The target is a toxin from Hymenobacteraceae: MPTLKEVEAFLEALHLKLAFQEVHFIYRPEYISAYAELYTWGYPPNELTKIIKELTPENYSEGPIEDTQNIPSKGQLWIFGKKIGPKYKTNSKKKVEYYIKVQIGYENDKIICISFHPSKFAMKYPNLV

The starting antibody Fv, numbered sequentially along each chain: VH: QVQLQQSGPEVVKPGASVKMSCKASGYTFTDYAMHWVRQKPGQGLDWIGYINPDDGDTDYDEKFKGKATLTSDTSTSTAYMELSSLRSEDTAVYYCARVLRKSGARGDFDYWGQGTLVTVSS VL: DIVMTQSPDSLAVSLGERVTMNCKSSQSSNQELLLLKLLAWYQQKPGQSPKLLIYWGSTRASGVPDRFSGSGSGTDFTLTISSVQAEDVAVYYCQQFFNRNTFGGGTKLEIK

Backbone model:
């Protein structure tokens, strides 16, 4: 398990790199309807990028873990959780816990959002006091 | 029985402003965003912008910023669009349209008003 | 800025013929599946307001006959009318809301 300092270091690195690049989102078929719903809620990719910029250590849930989809791994996977609801319904009680998986590539420092979808299970937040 | 009833046609001179209405019925007005679309004579459809009646949030296509102003009155279930500094090229039919998805700001338009013709002539 | 290009500009067909009309997005193809979900088709008959035909790229709206279908591959999208009827005389517009709302220029359908 990473320390709080290690989570903070990852988020600082992520935020610094987001000053110079956009997030590359992976649009997998099984989650494409979830991305489309976020669009209708007012979250196109630039708004999702703002959500990623706002992540704090309290949002940390799991990782770092090596990317098992690649051999050799292209970077470590960091998992965060955040409750998100329709942007234009600020008084709404409709918030959904989102599973957010991000990677900074070893070779090119490319920021990849592997997953951004509703969580199927209750997420754990080790740094939430 | 969703209906969007728009105000009648307007004939105005260049430089004038016009405010048109779109009265909604048959659904909960604050649950759906209202969009506005322009259609110039013999031409296609141009998106203008939307308003969310729940919180008054708006967004506009860049070419309509400063030209169009969207408001709503939840007590009468009515959306409004004001067009300012009208020129002859603003002559068009202006539609209101409801977004299909409840609680969405963006998307497909499942119900349209009948359109308001605005004619700008000297 | 997304540009939606429709083709052809117009066509005339006989009753009962199959019609295909196309819509192309200028958006990058690396988001193909999302682009289809954010696409709609509208029918505008002479003197009428537009009417939603297809949303989510391929789902028929309520009351739309089975002869209308939508599909897509990459940045190319199609509306198909399997057997054209007289009441299908209209202009057909595609719309994508991936990056704000953008309509295509329309395809006019006429009966010979």
């Amino acid at each position: 398990m990473p320390t709080l300092k290690e989570v903070e270091a990852f988020l600082e690195a992520l935020h610094l790199k987001l000053a110079f690049q956009e997030v590359h989102f992976i649009y997998r078929p099984e989650y494409i309807s979830a991305y489309a719903e976020l669009y209708t809620w007012g979250y196109p990719p630039n708004e999702l990028t703002k959500i990623i910029k706002e992540l704090t250590p309290e949002n940390y849930s799991e990782g770092p873990i090596e990317d098992t989809q690649n051999i050799p791994s292209k970077g470590q996977l960091w998992i965060f959780g955040k409750k998100i609801g329709p942007k234009y319904k600020t008084n709404s009680k409709k918030k959904v816990e989102y599973y957010i998986k991000v990677q900074i590539g070893y070779e090119n420092d490319k920021i990849i959002c592997i997953s951004f979808h509703p969580s199927k299970f209750a997420m754990k937040y080790p740094n939430l006091v | 029985q969703v209906q969007l009833q728009q105000s009648g046609p307007e004939v105005v001179k260049p430089g004038a402003s016009v405010k048109m209405s779109c009265k909604a019925s048959g659904y909960t007005f604050t649950d759906y965003a209202m969009h506005w679309v322009r259609q110039k004579p013999g031409q296609g459809l141009d998106w203008i912008g939307y308003i969310n009646p729940d919180d008054g949030d708006t967004d506009y296509d860049e070419k309509f910023k400063g030209k169009a102003t969207l408001t709503s009155d939840t007590s009468t279930s009515t959306a409004y669009m004001e067009l300012s500094s009208l020129r002859s090229e603003d002559t068009a039919v202006y539609y209101c349209a409801r977004v299909l998805r409840k609680s969405g700001a963006r998307g497909d338009f499942d119900y349209w008003g009948q359109g308001t013709l605005v004619t700008v002539s000297s | 800025d997304i540009v939606m290009t429709q083709s052809p500009d117009s066509l005339a067909v006989s009753l009962g013929e199959r019609v295909t009309m196309n819509c192309k997005s200028s958006q990058s193809s690396n988001q193909e599946l999302l682009l289809l979900k954010l696409l709609a088709w509208y029918q505008q008959k002479p003197g009428q307001s537009p009417k939603l035909l297809i949303y989510w790229g391929s789902t028929r709206a309520s009351g739309v006959p089975d002869r209308f279908s939508g599909s897509g591959s990459g940045t190319d999208f199609t509306l198909t009318i399997s057997s054209v009827q007289a009441e299908d005389v209209a202009v057909y517009y595609c719309q994508q809301f991936f990056n704000r709302n953008t309509f295509g220029g329309g395809t006019k359908l006429e009966i010979k």

All structures here, and whether each change helps or hurts binding, are computed predictions that no measurement has confirmed.

The first variant pairs light K37I with light F98W and is predicted to destabilize the complex. In the starting design, Lys37 in CDR-L1 rests against target Ile32, while Phe98 in CDR-L3 lies against target Tyr39 and hydrogen-bonds to it through its backbone. A branched isoleucine or a larger ring may fit this helical surface poorly, but the variant cannot be placed reliably enough to tell.

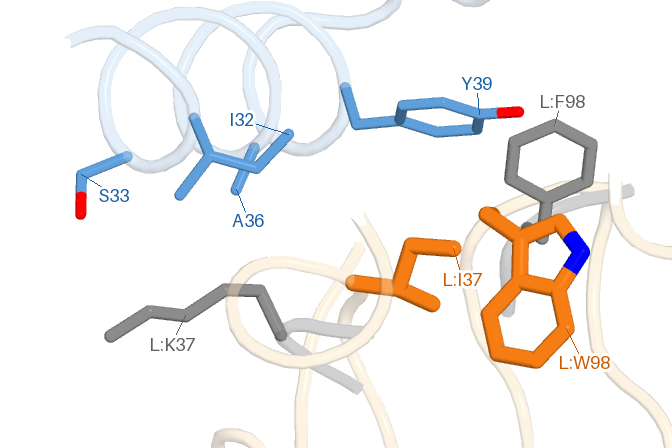
Light K37I and F98W overlaid on the starting pose near target Ile32 and Tyr39, with old side chains gray, new ones orange and target residues blue. Only one of the repeated predictions is pictured each time, with dashes for its possible hydrogen bonds; the text counts only contacts that most of the models share.

Heavy G104D with light L38V is a predicted loss. Gly104 in CDR-H3 only grazes target Thr40, and Leu38 in CDR-L1 covers target Ala36 and Tyr39. Aspartate adds bulk and charge, while valine shortens a hydrophobic contact's reach. Either could hurt, though the new binding geometry is uncertain.

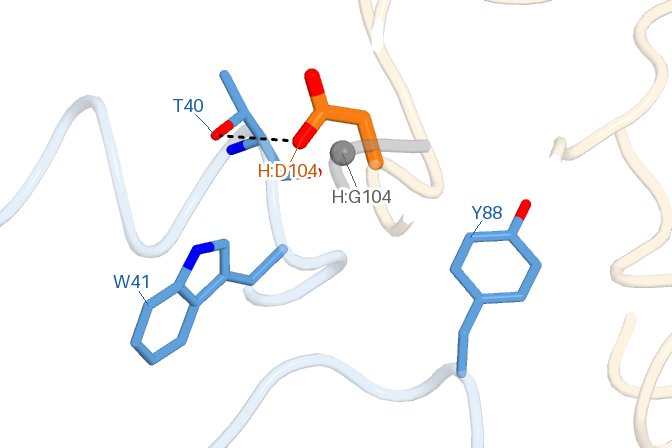
Heavy G104D beside target Thr40, Trp41 and Tyr88.

Combining heavy D31Y and light L34F is predicted to be damaging. Asp31 in CDR-H1 forms a salt bridge with target Lys89, which tyrosine cannot replace. Leu34 in CDR-L1 nestles among target Tyr27, Ile32, Tyr35 and Ala36. No dependable model shows where the new rings go, and the starting design remains the current lead.

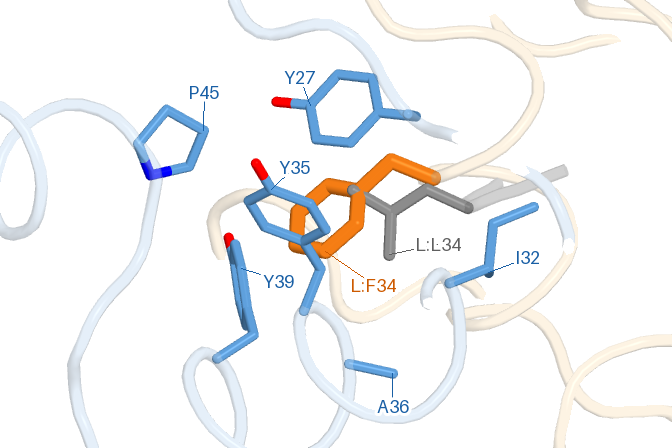
Light L34F among target Tyr27, Ile32, Tyr35, Ala36 and Tyr39.

Heavy A105V and R106V, both in CDR-H3, give a predicted gain. Val105 keeps alanine's backbone-to-backbone hydrogen bond with target Thr40 and its contact with target Tyr88. Arg106 only skims target Tyr39, Thr40 and Tyr88, whereas Val106 settles against Tyr39. Compact nonpolar side chains seem to suit this aromatic patch, although neither substitution is tested alone. This variant becomes the current lead.

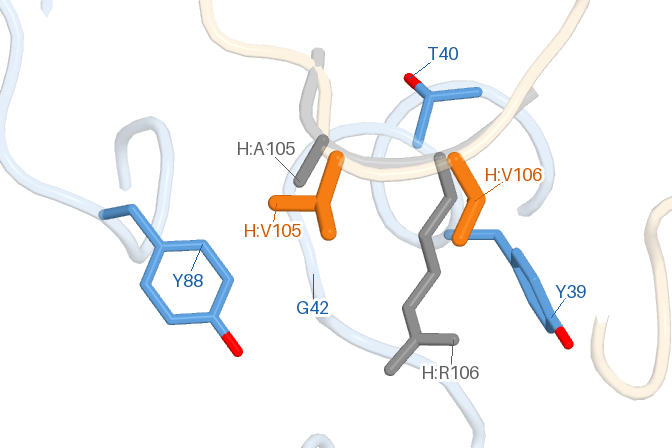
Heavy A105V and R106V with target Tyr39, Thr40 and Tyr88.

Next, heavy D55L with heavy K102Y is predicted to stabilize the complex. In CDR-H2, Asp55 hardly reaches target Tyr88, but leucine lies against both Tyr88 and Thr90, and neighboring heavy Asp54 also gains contact with Thr90. In CDR-H3, Lys102 has no lasting partner, while tyrosine leans on target Lys94. Better packing and one less positive charge beside a lysine-rich loop may both contribute. Both substitutions are carried forward.

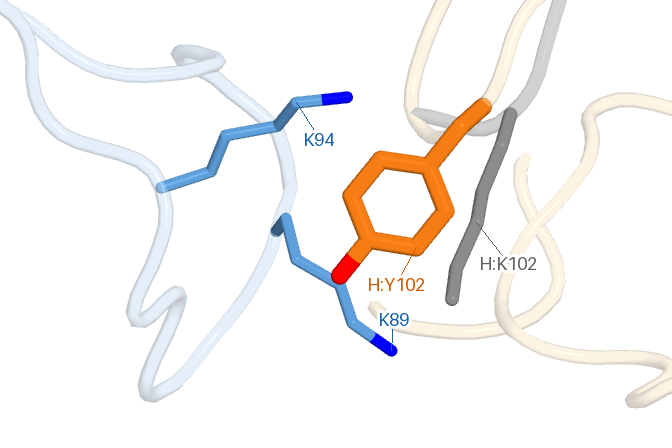
Heavy K102Y near target Lys89 and Lys94.

A predicted loss follows from heavy G104N with light N99L. Asn104 adds a hydrogen bond and closer contact with target Thr40, and Leu99 in CDR-L3 retains the backbone hydrogen bond to target Tyr39. Elsewhere, however, heavy Asp54 loses its packing against target Lys89, as does light Trp56 against target Thr40. The local gain may come at the cost of the wider fit, and the pair is dropped.

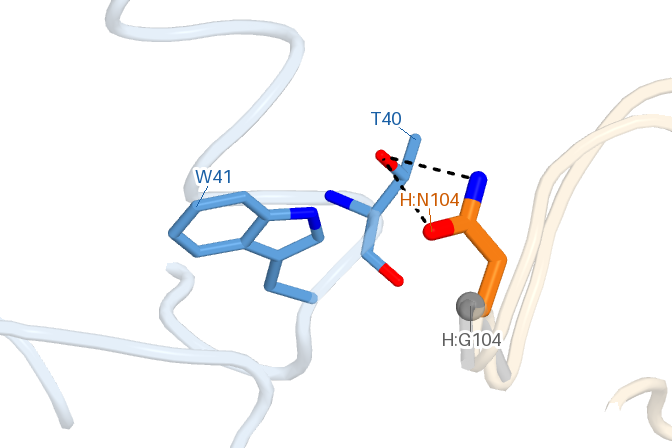
Heavy G104N next to target Thr40 and Trp41.

Heavy D54E plus heavy R101G is predicted to be severely damaging. Asp54 fits against target Lys89 and Thr90, forming a salt bridge with the first and hydrogen bonds to both backbone and side chain of the second. The longer glutamate keeps the salt bridge but loses the packing and the backbone bond at Thr90. In CDR-H3, Gly101 gives up arginine's contact with target Thr40, which light Trp56 also loses. Either site could account for the result.

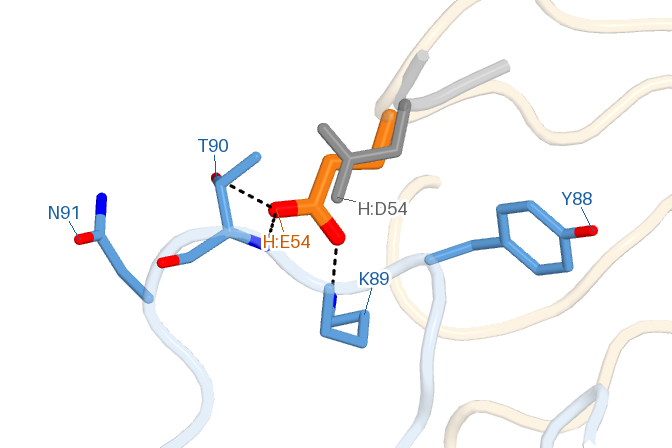
Heavy D54E alongside target Tyr88, Lys89 and Thr90.

Light L34F returns with light W56Q, and the pair is predicted to destabilize the complex. Phe34 keeps leucine's contacts with target Ile32, Tyr35 and Ala36 and adds Tyr39, while heavy Tyr102 gains a backbone hydrogen bond to target Trp41. In CDR-L2, though, Trp56 covers target Ala36 and Thr40, and glutamine merely brushes Ser33. Losing the broad indole plausibly outweighs the additions, but Phe34 appears in two unfavorable variants and may share the blame.

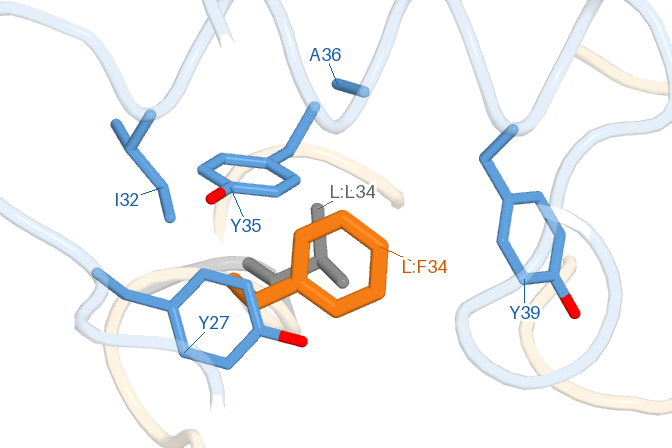
Light L34F with target Ile32, Tyr35, Ala36 and Tyr39.

Light N30Q and L38K, both in CDR-L1, bring a large predicted loss. Position 30 makes no persistent contact as either residue. Lys38 still meets target Tyr39 but loses Ala36, and three heavy-chain packing contacts disappear: Asp54 with target Thr90, Arg101 with target Thr40, and Ser103 with target Lys89. A charge on a hydrophobic patch is the likelier cause, perhaps by shifting the whole Fv.

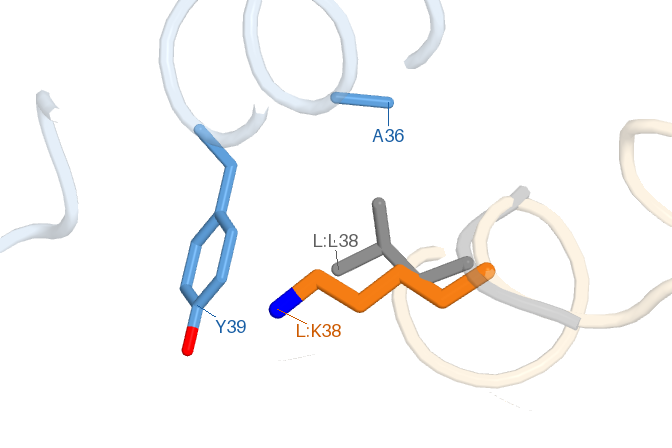
Light L38K facing target Ala36 and Tyr39.

Heavy D31S together with heavy G104L is predicted to destabilize the complex strongly. Serine cannot make Asp31's salt bridge to target Lys89, and leucine puts bulk where glycine sits close to target Thr40. The variant's placement is too uncertain to confirm either explanation. The current lead is unchanged.

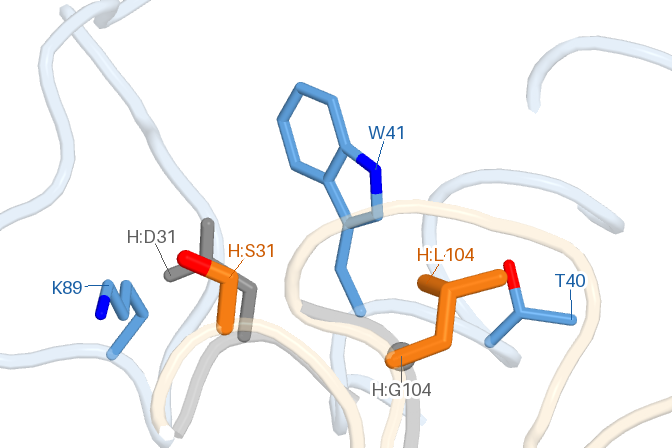
Heavy G104L and D31S with target Thr40, Trp41 and Lys89.

On its own, heavy S103G is predicted to be advantageous. Ser103 in CDR-H3 contacts target Pro86 and Lys89, whereas glycine only grazes Thr40, Trp41 and Pro86. Its neighbor, heavy Tyr102, now lies against target Lys89, hydrogen-bonds to the backbone of target Lys93 and uses its own backbone to bond with target Trp41. Glycine probably gives the loop the room or flexibility to seat that tyrosine. The substitution is kept, although light Trp56 loses contact with target Thr40.

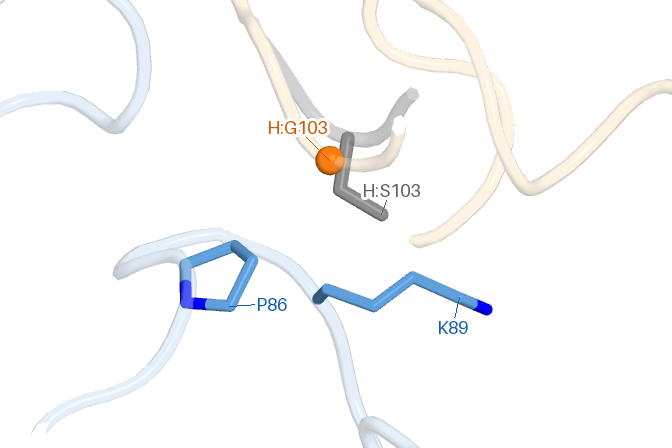
Heavy S103G near target Pro86 and Lys89.

Heavy R101N is predicted to be tolerated, with no clear change. Arginine's packing against target Thr40 gives way to a hydrogen bond from asparagine, while light Trp56 loses contact with target Glu37. The exchange looks roughly even, suggesting that positive charge is dispensable here. The current lead keeps Arg101.

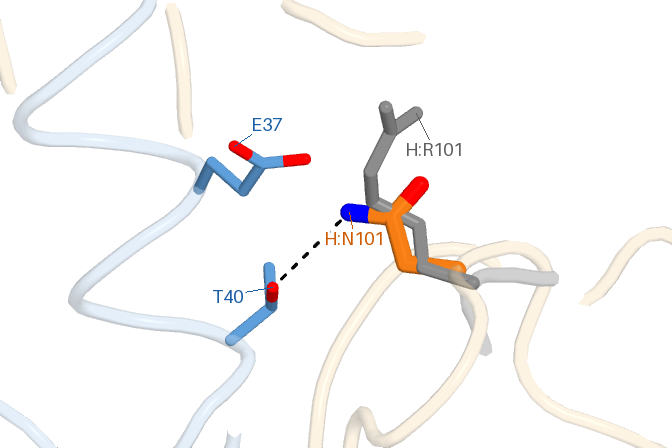
Heavy R101N beside target Glu37 and Thr40.

With heavy A33F and D57N, the result is a predicted gain. Ala33 in CDR-H1 has no regular contact, but phenylalanine reaches target Tyr88. Position 57 in CDR-H2 stays at the fringe of that tyrosine either way. Light Lys37 gains a hydrogen bond to target Ser33, and light Trp56 regains target Thr40 as heavy Val106 loses it. The new aromatic contact is an appealing explanation, though removing a charge may also matter. Both substitutions join the current lead.

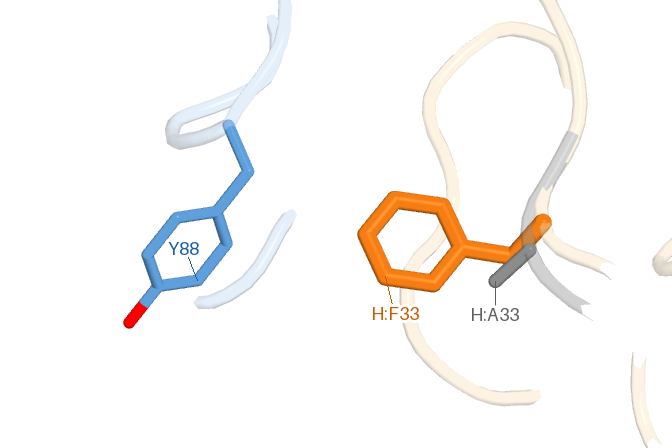
Heavy A33F with target Tyr88.

Light L33W is predicted to be neutral. Leu33 in CDR-L1 touches target Pro29 and Ile32; tryptophan keeps Ile32 and swaps Pro29 for Tyr27, while light Leu34 loses its own contact with Ile32. The larger ring appears only to redistribute the packing, and it is not adopted.

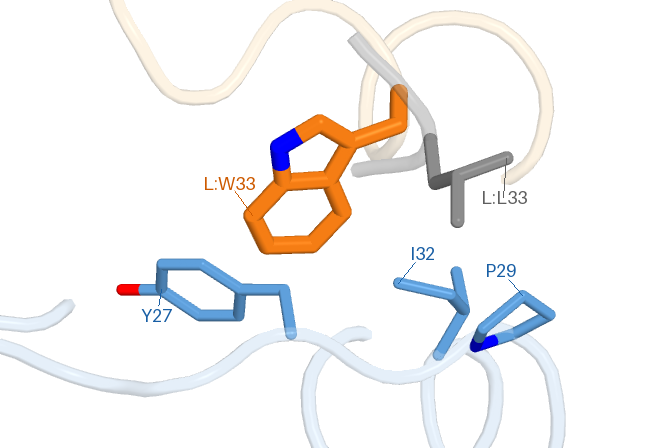
Light L33W among target Tyr27, Pro29 and Ile32.

Light L36F with light N99D leaves predicted stability about the same. Neither residue at position 36 in CDR-L1 engages the target consistently. Asn99 hydrogen-bonds to target Tyr39 through backbone and side chain, and aspartate loses both bonds. Light Phe98 picks up a backbone bond to Tyr39, which may compensate. Neither substitution is kept.

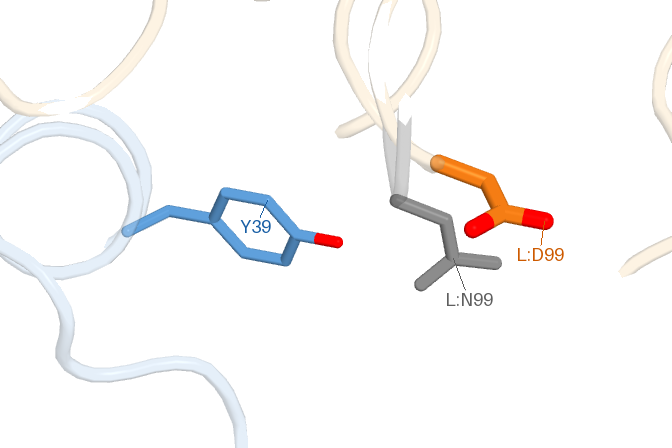
Light N99D next to target Tyr39.

The best design overall carries heavy A33F, D55L, D57N, K102Y, S103G, A105V and R106V with an unchanged light chain, and it is a large predicted gain over the start, with a confidently modelled interface: VH: QVQLQQSGPEVVKPGASVKMSCKASGYTFTDYFMHWVRQKPGQGLDWIGYINPDLGNTDYDEKFKGKATLTSDTSTSTAYMELSSLRSEDTAVYYCARVLRYGGVVGDFDYWGQGTLVTVSS VL: DIVMTQSPDSLAVSLGERVTMNCKSSQSSNQELLLLKLLAWYQQKPGQSPKLLIYWGSTRASGVPDRFSGSGSGTDFTLTISSVQAEDVAVYYCQQFFNRNTFGGGTKLEIK

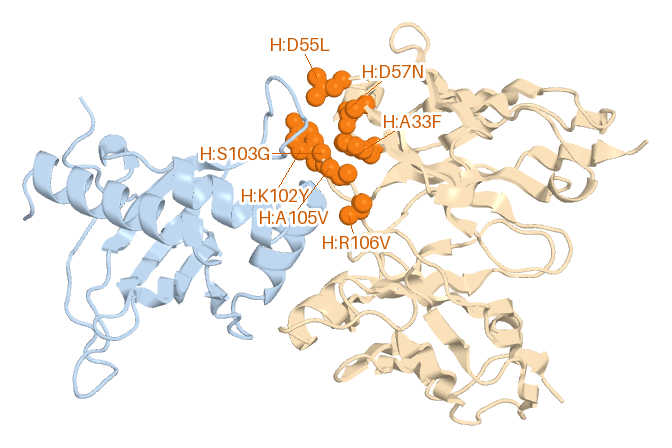
The whole final complex, with the target pale blue, the binder pale orange and side chains that differ from the start as orange spheres.

The predictions favor a binder that holds two parts of this target. At the target loop from Pro86 to Lys94, they favor aspartates at heavy 31 and 54 to pair with Lys89, with Asp54 also hydrogen-bonding to Thr90. Nonpolar side chains at heavy 33, 55 and 105 surround target Tyr88, and a tyrosine at heavy 102 lies along the lysines. Glycine at heavy 103 appears to help it settle there, and is the only gain traced to a single substitution.

Along the target helix from Ile32 to Trp41, the preference is mostly for hydrophobic cover: leucines at light 34 and 38, tryptophan at light 56, phenylalanine at light 98 and valine at heavy 106. Light Lys37 adds a hydrogen bond to target Ser33, and the backbone of heavy 105 adds one to target Thr40. Heavy 101 and light 33, 36 and 99 each accept at least one alternative without predicted benefit.

The predictions argue against adding a side chain at heavy Gly104, removing the acid at heavy 31, lengthening it at heavy 54, shortening or charging light Leu38, enlarging light Leu34, and giving up the ring at light 56. Each of these cautions comes from paired substitutions, so the blame on any one position remains an inference.